# Side-chain substitutions at a nanobody interface with the BTB domain of mimivirus R765

The starting design is a nanobody of 115 residues that sits against a helical stretch of its target and the neighbouring strand and loops. The target is the BTB domain of R765, a putative BTB/POZ domain-containing protein from Acanthamoeba polyphaga mimivirus. Every structure and every effect on binding described here comes from computation, not measurement.

Target sequence: TNIQLVIKDDSNSITLNVNRDTLCSKIDYFNKMFNNFAESTKEIVSIYVLNAQIVRDLIDSKIYDREITAD

Starting nanobody sequence: QVQLQESGGGLVQAGGSLRLSCAASGSYLGVYLVTWYRQAPGKQREWVATMLSTGAKSYASSVEGRFTLSRDNAKNTVYLQMNSLKPEDTAVYYCNLDDLLGSYWGQGTQVTVSS

Residues are numbered sequentially along each chain, without an antibody numbering scheme. The binder's CDR1 covers target Y29, K32 and M33 and reaches I47 and V49. CDR2 gathers around target F37, with framework W47 against target N36. CDR3 meets target Y29, F30, L58 and K62, while binder Y37, N96 and D98 make polar contacts with target K32.

## 1. D to K at position 98

Binder D98, in CDR3, forms a salt bridge with target K32 but also lies near the like-charged target D28. Relative to the starting design, predicted binding deteriorates sharply with lysine here. The mutant has no reliable pose. Reversing the charge probably turns attraction to K32 into repulsion, a cost that any relief near D28 does not repay.

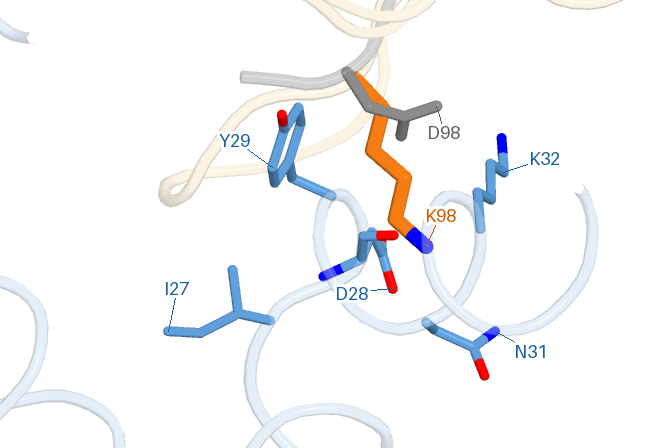
D to K at position 98, laid onto the earlier pose near target D28, Y29 and K32, with the old side chain gray, the new one orange and target residues blue. The close-ups each come from a single predicted structure, whose polar contacts are dashed; a bond that most other predictions lack is treated as absent in the text.

## 2. L to M at position 29 and K to A at position 57

Binder L29, in CDR1, grazes target V49, L50 and L58, and K57, in CDR2, grazes target F37. One would expect this mutant to bind about as tightly as the best design so far. M29 rests against target L58 and makes a backbone hydrogen bond with target L50, while A57 still skims F37. Both positions seem peripheral, and neither substitution is kept.

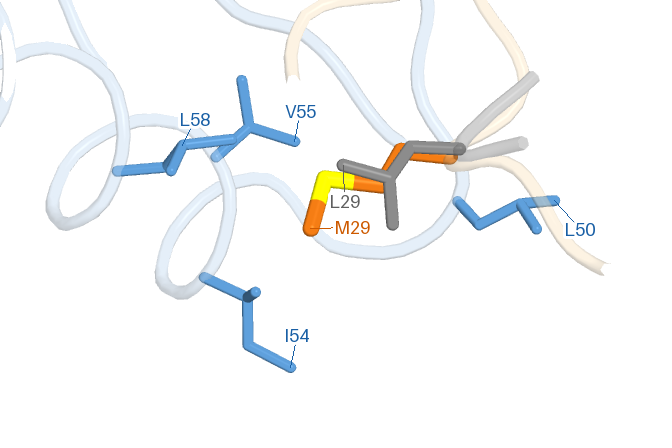
L to M at position 29, with target L50, I54, V55 and L58.

## 3. A to M at position 56

Binder A56, in CDR2, lies against the ring of target F37. Carrying methionine, the binder is predicted to bind much like the best design so far. M56 meets the same ring and finds no new partner, which suggests room for a flexible chain but little reward for it. Alanine stays.

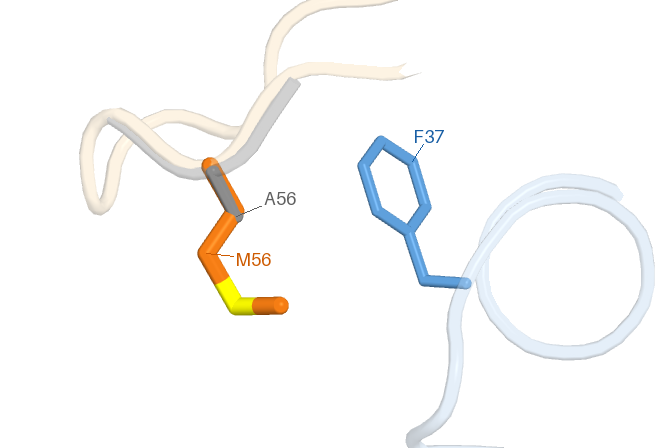
A to M at position 56, beside target F37.

## 4. A to F at position 56 and S to Y at position 103

Binder A56 contacts target F37, and S103, in CDR3, lightly brushes target D28 and K32. As far as predicted binding goes, the pair is strongly detrimental. No dependable pose emerges. Either rigid ring could crowd the interface, and their effects cannot be separated.

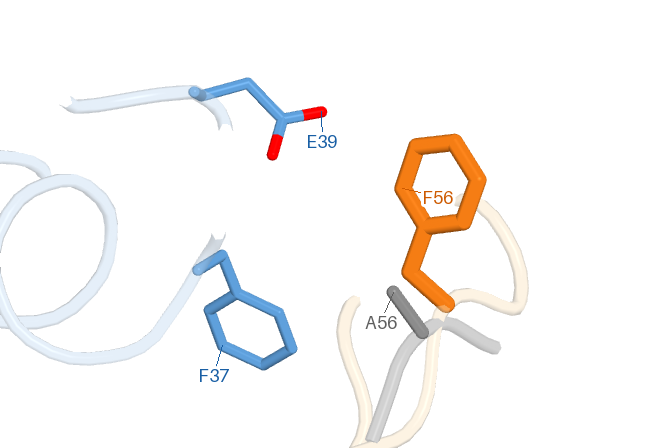
A to F at position 56, near target F37 and E39.

## 5. L to I at position 33 and L to Y at position 52

Binder L33, in CDR1, nestles against Y29, K32 and M33 of the target helix, and L52, in CDR2, touches target M33 and F37. The computed outcome against the best design so far is strongly negative for binding. The mutant's placement is uncertain. Isoleucine branches closer to the backbone and tyrosine adds bulk, so either might spoil the fit around target M33.

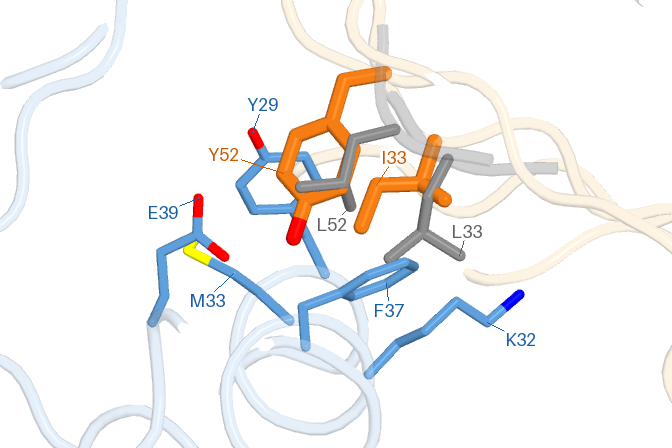
L to I at position 33 and L to Y at position 52, with target Y29, K32, M33 and F37.

## 6. Y to L at position 32

Binder Y32, in CDR1, makes only glancing contact with target Y29. With leucine, predicted binding deteriorates relative to the best design so far, and no pose can be trusted. So slight a contact does not explain the loss, although the tyrosine may help to shape its own loop.

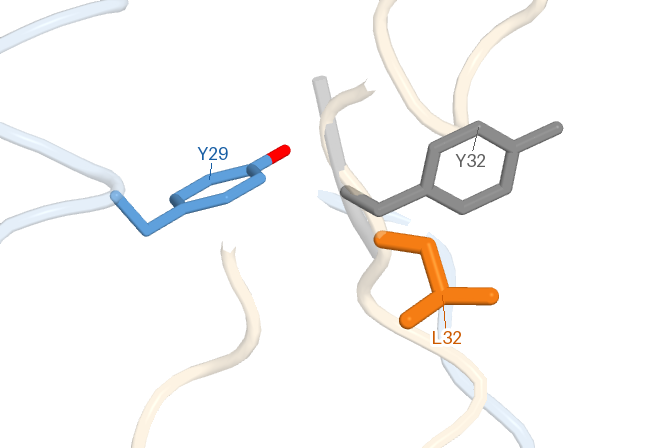
Y to L at position 32, near target Y29.

## 7. L to D at position 33 and A to E at position 56

Binder L33 lies on target Y29, K32 and M33, and A56 on target F37. One would expect this mutant to bind far more weakly than the best design so far. It has no convincing pose. Both substitutions bring carboxylates to largely nonpolar surfaces, where shedding water is probably costly even with target K32 nearby.

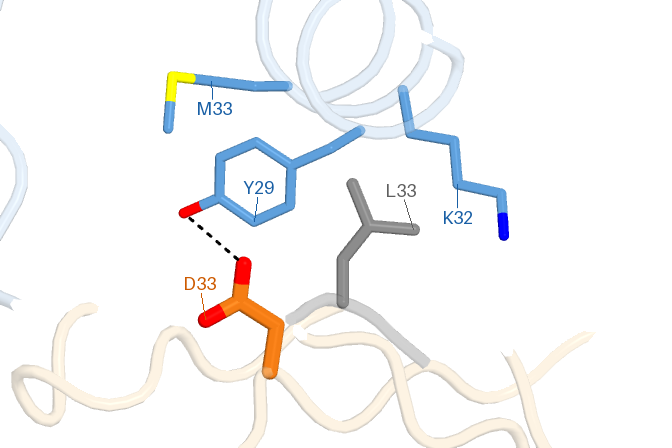
L to D at position 33, with target Y29, K32 and M33.

## 8. L to W at position 33

Here binder L33, seated among target Y29, K32 and M33, is changed alone. Carrying tryptophan, the binder is predicted to bind much worse than the best design so far, and its position on the target is unresolved. The indole is probably too large. Together with the isoleucine and aspartate mutants, this suggests that the site needs leucine's shape as well as its hydrophobicity.

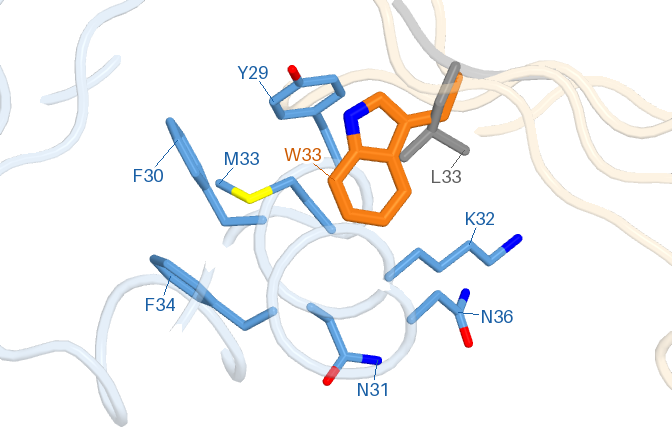
L to W at position 33, laid onto the earlier pose among target Y29, F30, K32, M33 and N36.

## 9. L to F at position 52

Binder L52 bridges target M33 and F37. For predicted binding, phenylalanine is strongly detrimental. As with the mutant containing tyrosine here, no reliable pose is found, which suggests that an aromatic ring does not fit this space.

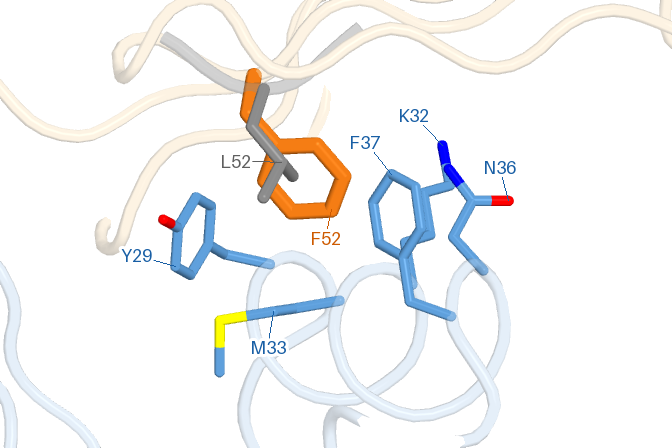
L to F at position 52, with target Y29, M33, N36 and F37.

## 10. L to K at position 52 and D to T at position 99

Binder L52 contacts target M33 and F37, while D99, in CDR3, skims target Y29. Computed against the best design so far, the outcome is negative for binding. K52 keeps F37 and forms a salt bridge with target E39 but leaves M33, and T99 still only skims Y29. The ion pair may be poor compensation for the lost packing, though the threonine could also contribute.

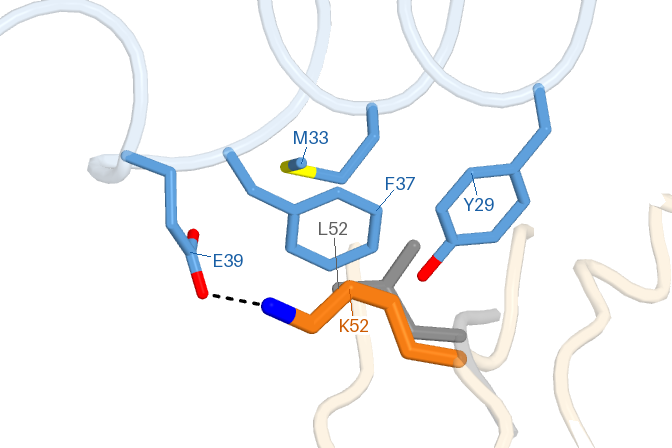
L to K at position 52, with target M33, F37 and E39.

## 11. Y to K at position 28

Binder Y28, in CDR1, has no consistent contact with the target. With lysine, predicted binding improves on the best design so far, and the substitution is carried forward. K28 merely grazes target L50 in this model, which does not explain the gain. Attraction to nearby acidic residues is one possibility.

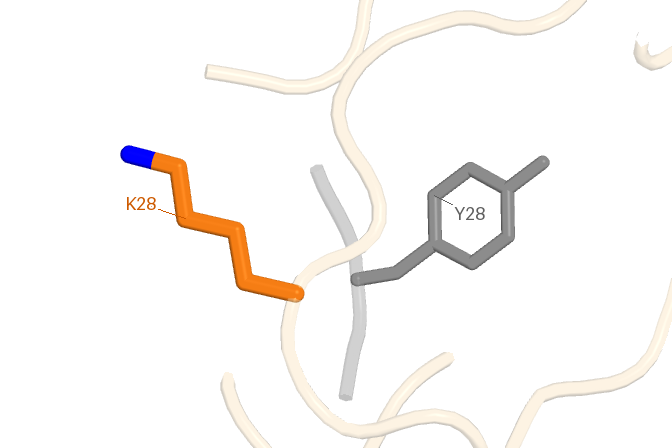
Y to K at position 28, with no target residue close enough to be drawn.

## 12. T to Y at position 50

Binder T50, in CDR2, sits against target F37. One would expect the tyrosine mutant to bind more weakly than the best design so far, which now contains K28. Y50 keeps F37 and both touches and hydrogen-bonds to target N36, but binder D98 loses its packing against target K32. The larger ring may shift the binder, gaining locally at a cost elsewhere.

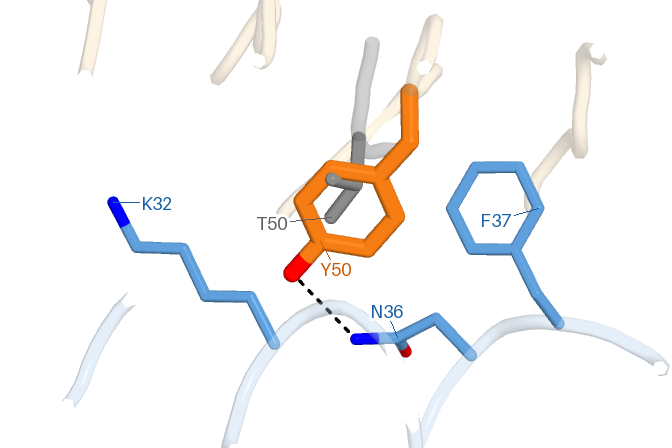
T to Y at position 50, with target K32, N36 and F37.

## 13. L to Q at position 52 and A to M at position 56

Binder L52 touches target M33 and F37, and A56 touches F37. Carrying both substitutions, the binder is predicted to bind better than the best design so far, and both are retained. Q52 and M56 keep the partners of their predecessors, so these contacts do not account for the gain. Methionine alone was neutral in mutant 3, which points to glutamine or to the combination. A slim, uncharged chain with a polar tip may suit position 52.

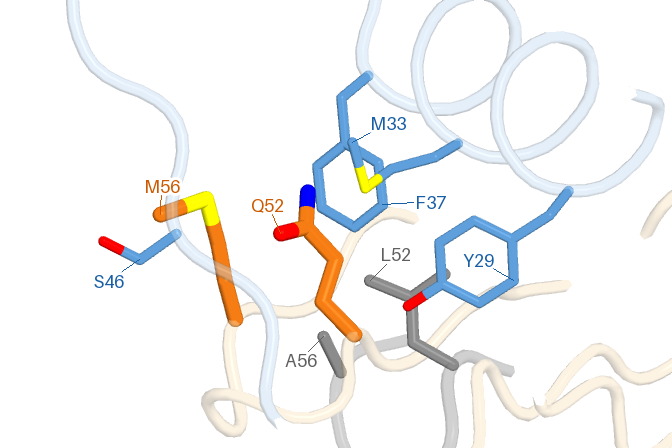
L to Q at position 52 and A to M at position 56, with target Y29, M33, F37 and S46.

## 14. S to A at position 27 and V to A at position 31

In the best design so far, now K28 with Q52 and M56, binder S27 brushes target L50 and V31 lies against target Y48, V49 and L50. This CDR1 pair is strongly detrimental to predicted binding. A27 has no lasting contact, and A31 keeps V49 and L50 but loses Y48, while binder L100 gains target I59. Poorer filling at position 31 is a plausible cause, though it is not isolated.

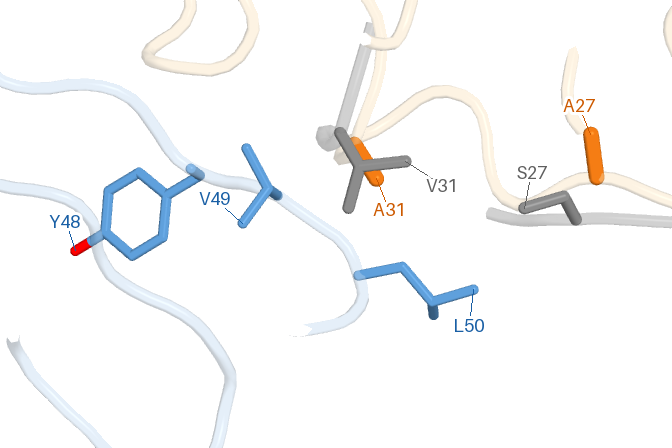
V to A at position 31 and S to A at position 27, with target Y48, V49 and L50.

## 15. V to S at position 31 and L to I at position 33

Binder V31 covers target Y48, V49 and L50, and L33 covers target Y29, K32 and M33. The computed outcome is strongly negative for binding compared with the best design so far, and no credible pose results. Serine removes nonpolar surface and isoleucine reshapes it, so either could unseat CDR1.

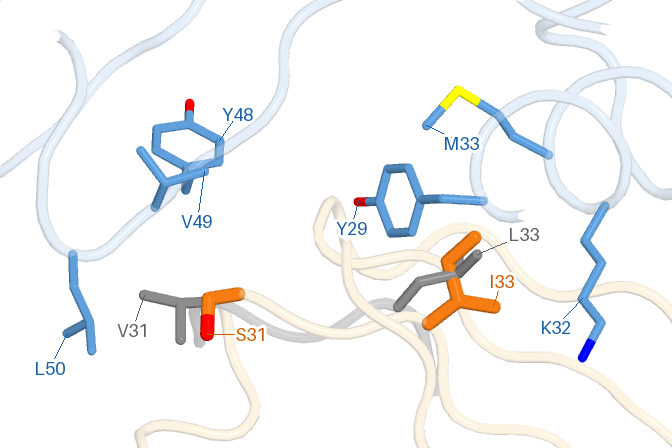
V to S at position 31 and L to I at position 33, with target Y29, K32, M33, Y48, V49 and L50.

## 16. K to S at position 57 and L to Y at position 100

Binder K57 grazes target F37, while L100, in CDR3, fits against target Y29, F30 and V55. Relative to the best design so far, predicted binding deteriorates greatly, leaving the pose undetermined. Since a mutant with alanine at position 57 was tolerated, suspicion falls on the tyrosine, which may be too bulky and polar for this hydrophobic hollow.

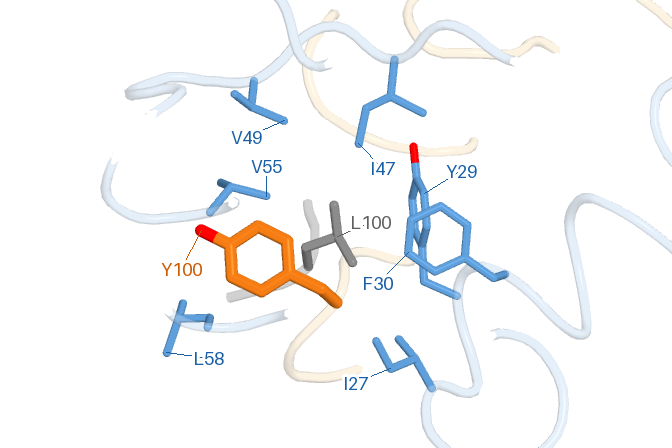
L to Y at position 100, with target Y29, F30, V55 and L58.

## 17. Q to S at position 52 and S to R at position 58

Binder Q52 contacts target M33 and F37, and S58, also in CDR2, touches F37 and hydrogen-bonds to the backbone of target N36. One would expect this mutant to bind far more weakly than the best design so far.

R58 keeps the serine's contacts and adds packing and hydrogen bonding to N36, while binder M56 gains target E39 and binder L101 gains target L58. However, S52 loses M33, binder T50 loses a hydrogen bond to N36, and binder T54 leaves target Y48. CDR2 appears to shift, perhaps because serine is too short or arginine too long.

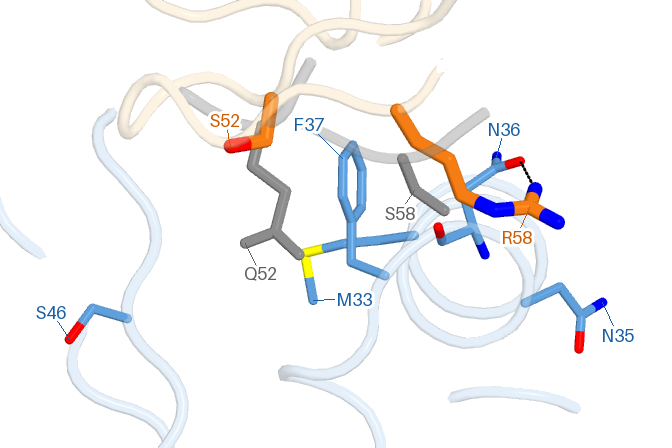
S to R at position 58 and Q to S at position 52, with target M33, N36 and F37.

## 18. K to R at position 28 and V to A at position 31

In the best design so far, binder K28 forms a salt bridge with target D10, and V31 lies against target Y48, V49 and L50. Carrying arginine and alanine, the binder is predicted to bind much worse.

R28 finds no steady partner, and A31 moves to target Y29. Binder Q52 loses target M33 and binder S53 loses target Y48. New contacts from binder L29, D98 and L101 to target L50, D28 and L58, respectively, evidently do not compensate. As in mutant 14, shrinking V31 may loosen the hold on the strand, although the lost salt bridge could matter too.

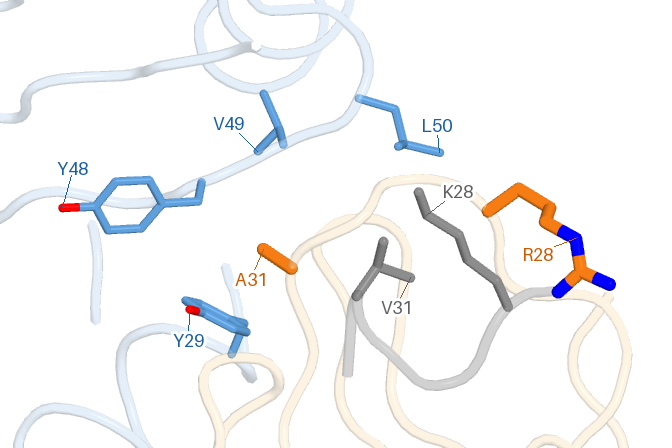
V to A at position 31 and K to R at position 28, with the old binder laid onto the new pose beside target Y29, Y48, V49 and L50.

## The resulting design and what the target favors

The best design overall is mutant 13, which carries Y to K at position 28, L to Q at position 52 and A to M at position 56. It is predicted to bind far better than the starting design, with moderate confidence in the modelled interface.

Final nanobody sequence: QVQLQESGGGLVQAGGSLRLSCAASGSKLGVYLVTWYRQAPGKQREWVATMQSTGMKSYASSVEGRFTLSRDNAKNTVYLQMNSLKPEDTAVYYCNLDDLLGSYWGQGTQVTVSS

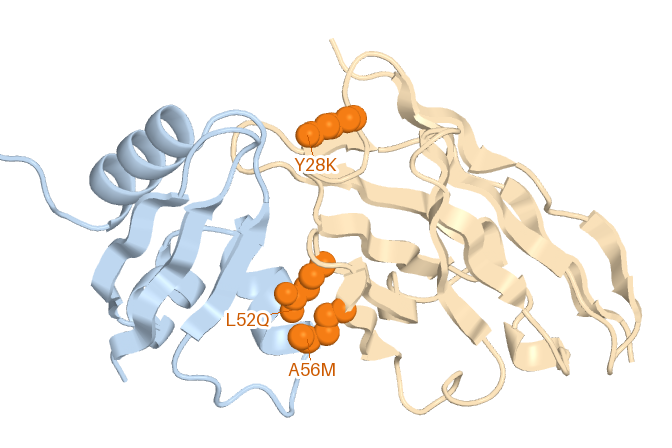
The whole final complex, with the target pale blue, the binder pale orange and the side chains that differ from the start as orange spheres.

The predictions favor a core of modestly sized aliphatic side chains: binder V31 against target Y48, V49 and L50, binder L33 against target Y29, K32 and M33, and binder L100 against target Y29, F30 and V55. Among the charges, they favor aspartate at binder position 98, which joins binder N96 in holding target K32, and lysine at position 28, within reach of target D10.

In CDR2, the predictions favor glutamine at position 52, spanning target M33 and F37, with methionine at position 56 as an accepted neighbour. Small polar residues complete this side, with binder T50 and S58 hydrogen-bonding to target N36, and binder S53 and T54 meeting target Y48.

The predictions disfavor aromatic rings at binder positions 33, 50 and 52 and charge reversal at position 98. On the weaker evidence of paired substitutions, they also disfavor shrinking V31, rings at positions 56 and 100, and acids at positions 33 and 56. An added hydrogen bond or salt bridge does not appear to pay when existing packing is lost along with it.